The starting design is a 74-residue minibinder against the putative N-terminal acetyltransferase C catalytic subunit MAK3 of Entamoeba. All structures and outcomes here are computed, with each edit's effect inferred from a modelled complex and not from measurement.

Target sequence: MSESIEIVPYTGEEQIGYIMDLMKRTLSEPYSIYTYRYFLKSWPHLCFFAKDKTTNKYVGCCIGKQSIQNNLQQGYLAMLSVEDNYRRKGIATLLSMKLFNTMIENKCDRIVLETEADNVSSLALYTKLGFVKEQFLNKYYMNGSDAYQLTLALNPNGVTKQLSLIIDEDK

Starting design: MLSERQIRVLRRVAREFKTPVVVVYNDDHITVFTKDPDGRRLVFVLSIEGDRIVKISEPFGPEYKELFEELLKP

Predicted complex (target, then binder):
Amino acid sequence: MSESIEIVPYTGEEQIGYIMDLMKRTLSEPYSIYTYRYFLKSWPHLCFFAKDKTTNKYVGCCIGKQSIQNNLQQGYLAMLSVEDNYRRKGIATLLSMKLFNTMIENKCDRIVLETEADNVSSLALYTKLGFVKEQFLNKYYMNGSDAYQLTLALNPNGVTKQLSLIIDEDK
Amino acid sequence: MLSERQIRVLRRVAREFKTPVVVVYNDDHITVFTKDPDGRRLVFVLSIEGDRIVKISEPFGPEYKELFEELLKP
């Protein structure tokens, strides 16, 4: 199954329809076209699809943002969705890793995301990648579900709370 | 807080990579930053339970895993 999945970049506005159709099928509260245009115009290089090579259809998508927050280059996973019948096949992991690798190449200092607090598989995925729980967000989602804000620091200045030690070969 | 042995492990890493190791302490985890000899950024998150490191997480693959797993020993 994973060999039939290819991660490909977003290439332009002609693909916005595919993104909206996918998100409408997979999200309980799909965003407006203006929200998609905001992310995709500002950060087109942070949008990726999972494509099923056997059907040539997009079955997953992730959308990111990278901006300066408090003098840090902060990456943000804004949206990630996978078709229901393609779930539990590692596609979310592939999309996330492609997005995060791209942010790292673009000199990102930290990456931030939110996920449902009771989503065990999501928490396990991001914890394995080194994300830590930064904040509990009470009733964060419109349906009343709680979230954790998870962060991954990529430089020492990306850590929210610091007491640091520098170790070199002579110390 | 890292033990003297754990600090010696990180000093060995700094020596082998010829790059300082930066250790950042938080309440429930420690983050270790360095660069490999090719200049790639390396980040390891050390999960803490009590006074012990119980898990090492890294964003991208198990590269250098054996070198840093010495930190799991007190």

The binder's first strand pairs with the target's C-terminal tail, with binder V21, V23 and Y25 making backbone hydrogen bonds to target I167, L165 and L163. Its first helix lies along target I167 to K171. Further across the sheet, binder F33 and V43 meet the target's A153 to V159 stretch, while binder F60 rests on target F100 and I104. Each variant is made from the best design so far, called the template, and compared with it.

L10M+R41E is predicted to be deleterious. In the template, L10 in the first helix contacts target I167, and R41 on the third strand hydrogen-bonds to the backbone of target I104 and C108. Methionine is more flexible than leucine, and glutamate cannot donate those bonds. Either could matter, but the variant has no reliable placement from which to judge.

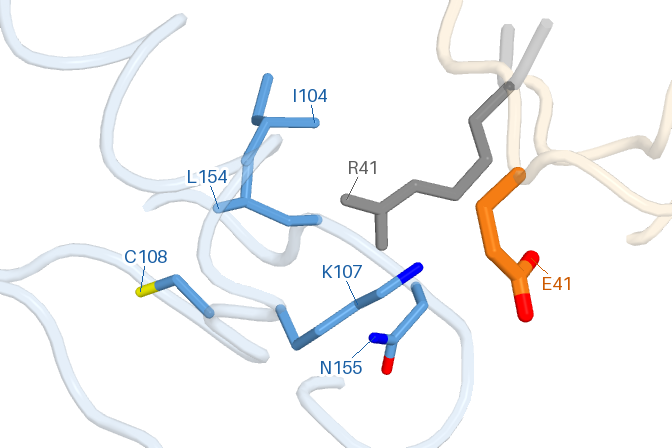
R41E near target I104, C108 and N155, with the old side chain gray, the new one orange and target residues blue. These views use one predicted model apiece and draw its polar contacts as dashes; some don't hold up in repeat predictions, and the text doesn't count them.

V24T+N26S scores below the template. On the first strand, V24 lies against target P156, V159 and Q162, and N26 bonds to the backbone of target K161. Threonine brings a hydroxyl to a largely nonpolar contact and serine has a shorter reach, although the binding mode is too uncertain to confirm either cost.

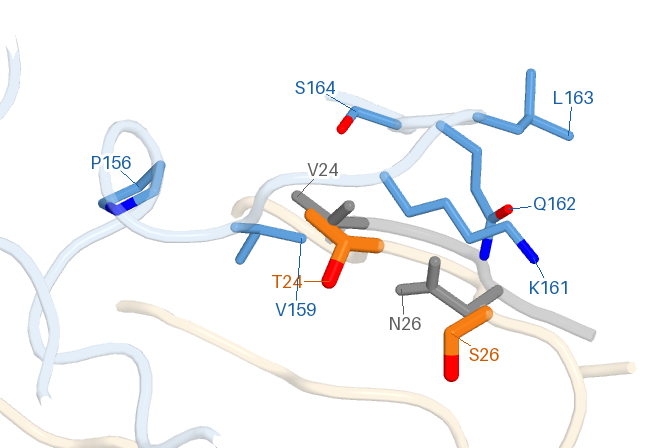
V24T and N26S with target P156, V159, K161 and Q162.

V43T+V45N comes out behind in the prediction. These third-strand valines touch target L154 and G130, respectively. Making both polar may weaken the packing, and asparagine is also less suited to a strand. The model cannot settle on a complex.

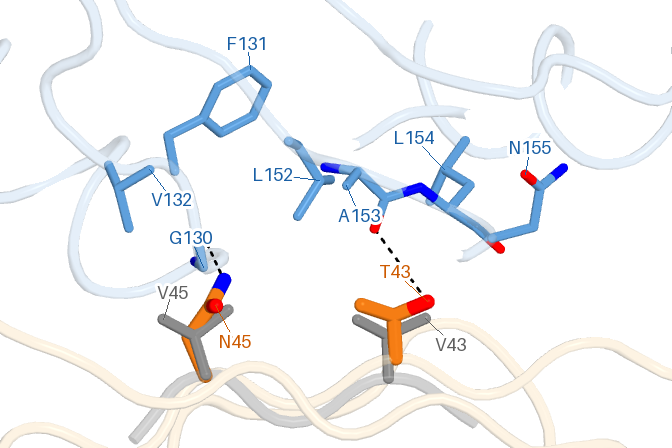
V43T and V45N with target G130, V132 and L154.

V21L+V23L is predicted to bind worse. Both valines pair through their backbones with the target tail, at I167 and L165. Leucine can make the same bonds, but it is larger and lacks the beta branching that favors an extended strand. Whether the pairing survives is unresolved.

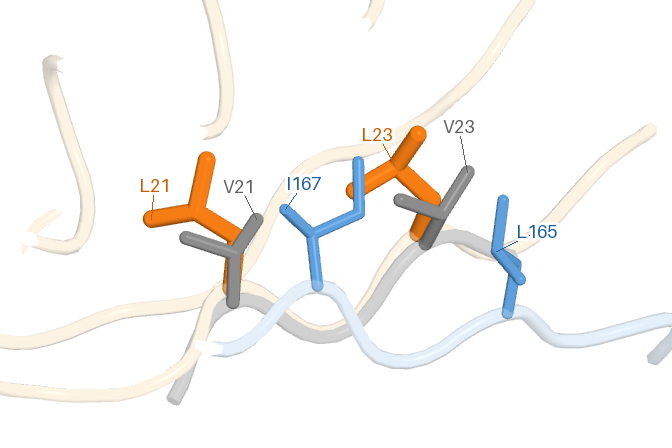
V21L and V23L with target L165 and I167.

V23L+D27A gives a predicted loss, with no dependable docking. Binder D27 sits in a loop and has no consistent target contact in the template. Suspicion therefore falls on replacing V23 opposite target L165, although that edit is never tested alone.

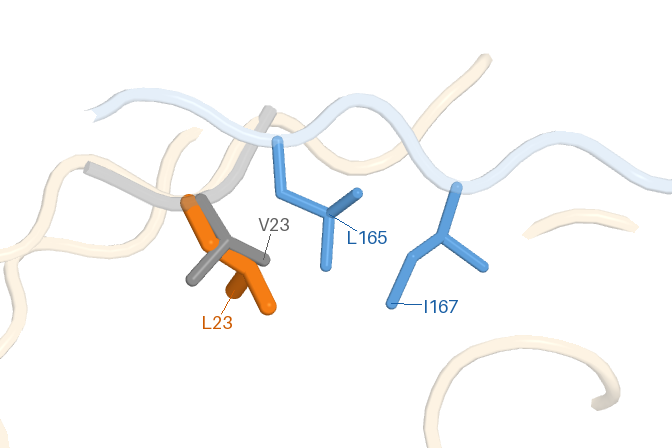
V23L beside target L165 and I167.

V24I+V43A scores below the template. Isoleucine adds bulk where V24 meets target P156 and V159, while alanine trims the side chain that reaches target L154. Keeping both positions nonpolar is apparently not enough, but the uncertain structure leaves the cause open.

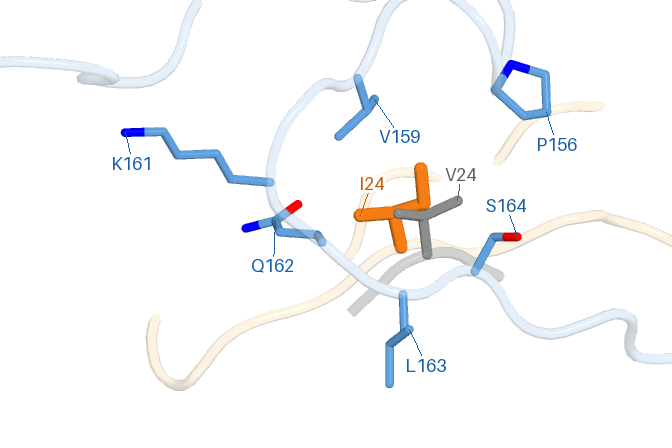
V24I near target P156, V159 and Q162.

V21L+V45I is predicted to be deleterious. Each edit adds a carbon, one at the position paired with target I167 and the other against target G130. Crowding is possible, though no trustworthy arrangement emerges to show it. The starting design remains the template.

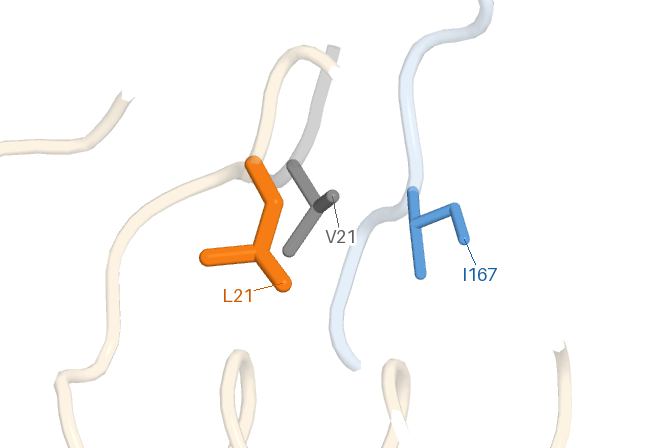
V21L beside target I167.

F33V is predicted to be beneficial and becomes the template. On the second strand, the phenylalanine spans target A153, L154, N155, P156 and V159, whereas valine touches only the first three. Nearby, binder V22 gains target V159 and binder V24 gains target V132, while binder R11 reaches target I167. Some contacts go, including the hydrogen bond from binder R15 to target E169. The smaller side chain may let the sheet settle better against the target, even though it covers less surface itself.

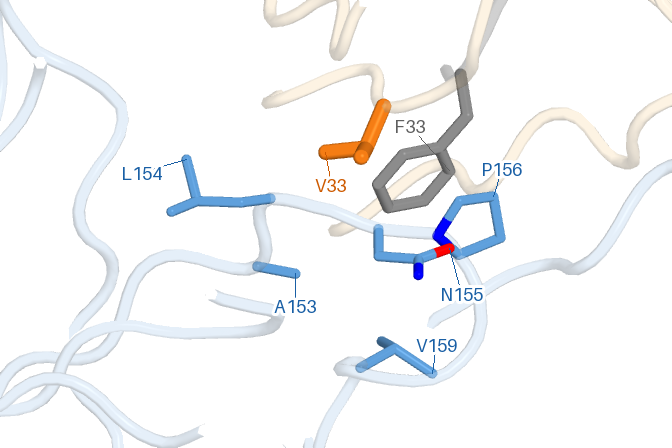
F33V against target A153 to P156 and V159.

V22Y+S57Y comes out ahead in the prediction, and both edits are carried forward. Y22 keeps the valine's contacts with target P156 and V159 and extends to I166. On the fourth strand, S57 only grazes target K128, while Y57 lies against it. Aromatic rings suit both proline and the aliphatic part of lysine, so either edit could contribute. Binder N26 also gains a hydrogen bond to the backbone of target F131, as binder H29 loses one.

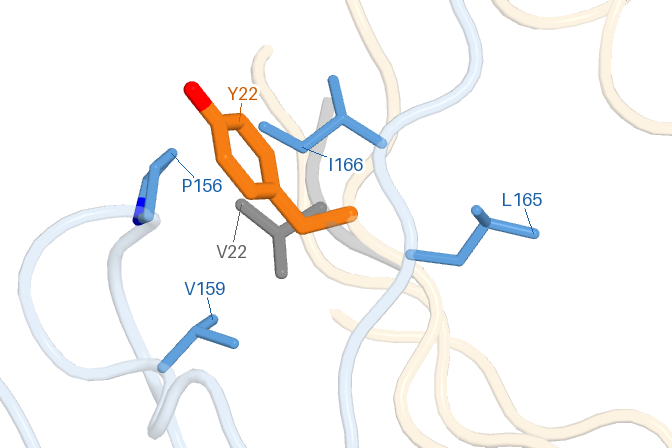
V22Y with target P156, V159 and I166.

R41P+E66K scores above the template and replaces it. R41 bonds to the backbone of target I104 and C108 and touches N155, whereas P41 merely brushes target L154. Position 66, in the second helix, has no lasting target contact as either glutamate or lysine. The contacts do not explain the gain. Proline might stiffen the binder locally, or the charge reversal might help indirectly, but the edits are not separated.

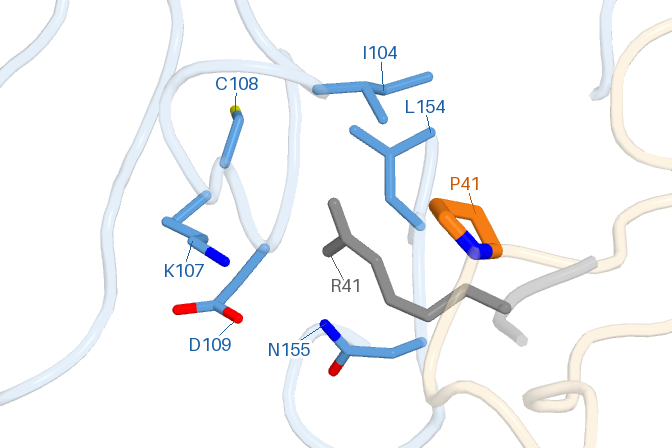
R41P near target I104, C108, L154 and N155.

V21Y produces a large predicted loss. Tyrosine touches target I166, but the backbone hydrogen bond that V21 makes with target I167 is gone. Binder R11 also loses target E169, and binder K35 loses target P156. The bulky ring probably disturbs the strand pairing, which is consistent with the losses in both variants containing V21L.

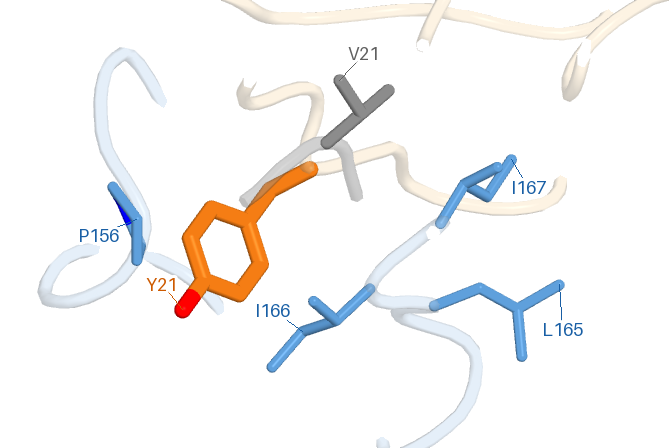
V21Y among target L165, I166 and I167.

Y25F+V33F is predicted to bind far worse. Y25 only skims target L163 and L165 in the template, while F25 pairs with the L163 backbone. F33 expands the valine's contacts with target N155 and P156 to include A153, L154 and V159. However, the binder shifts: its Y22 loses target V159, its V24 loses target V132, and its N26 no longer bonds to target F131. The restored ring may gain contacts at its neighbors' expense.

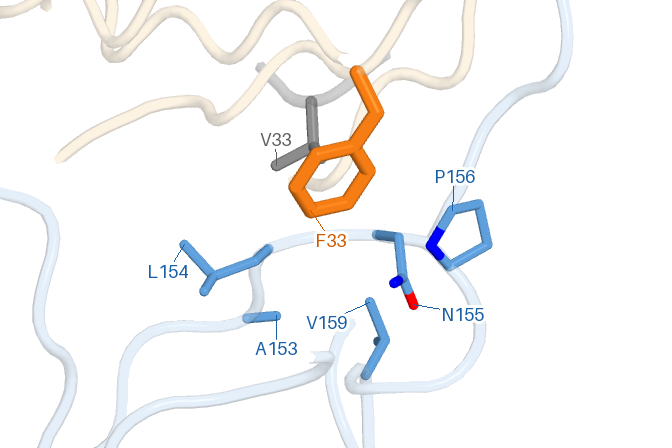
V33F against target A153 to P156 and V159.

Y25F alone also comes out behind in the prediction, though by less. Without the hydroxyl, the residue pairs with the backbone of target L163 and touches L165. Elsewhere, binder R11 loses target I167 and binder F60 loses target L154, but other contacts form, so the cause is unclear. The milder outcome suggests that V33F adds to the loss in the preceding variant.

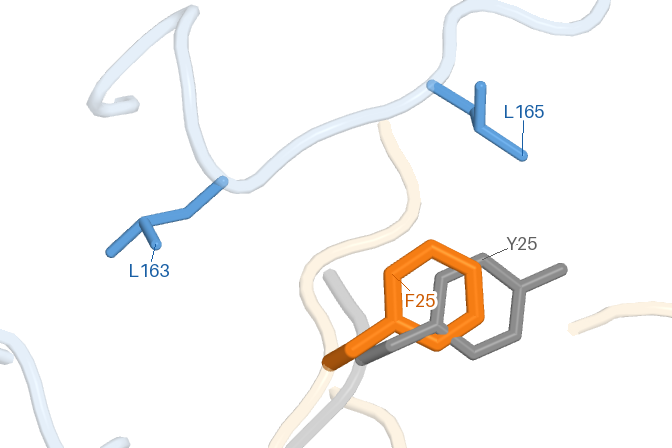
Y25F beside target L163 and L165.

L10Y+V33F scores far below the template. It puts a large ring where L10 meets target I167 and another where V33 meets target N155 and P156. No credible complex is obtained, so the contribution of L10Y cannot be distinguished from that of V33F.

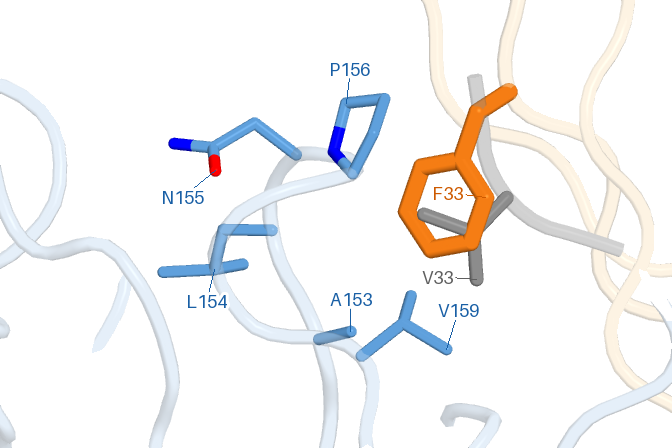
V33F near target N155, P156 and V159.

V9I+V33F is predicted to be strongly deleterious. Position 9, in the first helix, stays clear of the target with either side chain. F33 adds target A153 and V159 to the valine's contacts, but binder Y22 again loses V159, and binder K35 and F60 lose target P156 and L154. Although V9I could affect the fold, the recurring pattern points to phenylalanine competing with its neighbors for this surface.

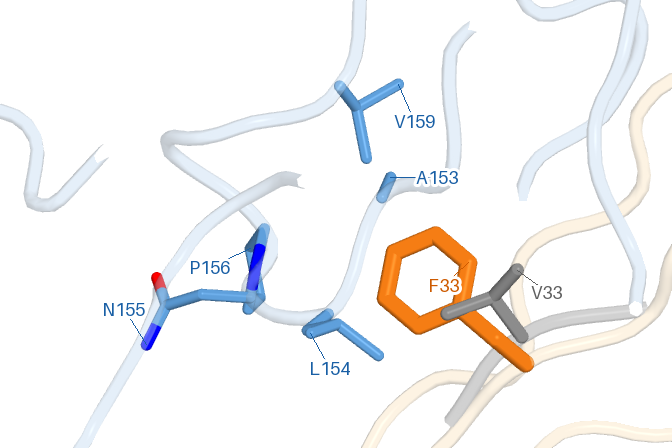
V33F with target A153, N155, P156 and V159.

The best design overall carries V22Y+F33V+R41P+S57Y+E66K. It is predicted to bind far better than the starting design, and its interface is modelled with confidence.

Final design: MLSERQIRVLRRVAREFKTPVYVVYNDDHITVVTKDPDGRPLVFVLSIEGDRIVKIYEPFGPEYKKLFEELLKP

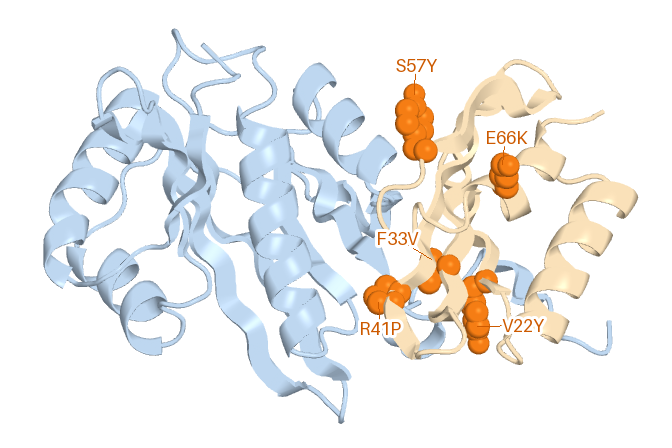
The whole final complex, with the target pale blue, the binder pale orange and side chains that differ from the start as orange spheres.

The predictions favor a binder that pairs a strand with target L165 and I167, keeping valine at binder positions 21 and 23, while binder L10, R11, A14 and R15 cover the end of the tail. Against target N155 and P156, they favor a small, branched side chain at binder position 33. Tyrosines at 22 and 57, favored as a pair, reach the target's P156, V159 and I166 patch and its K128, respectively. Tyrosine is also preferred to phenylalanine at 25.

The final model draws further nonpolar contacts from binder V24 on target V132, binder V43 on target L154, and binder F60 among target M97, F100, I104, L152 and L154. Its polar contacts include binder N26 with the backbone of target F131 and K133, binder T31 with that of target G130, and a salt bridge from binder D27 to target K133. Arginine at binder position 41 appears dispensable, at least when P41 comes with K66.

The clearest things to avoid, according to the predictions, are bulky rings at binder positions 21 and 33. Leucine at 21 or 23, and polar or resized replacements for the valines at 24, 43 and 45, also look unfavorable, though that evidence comes only from paired edits.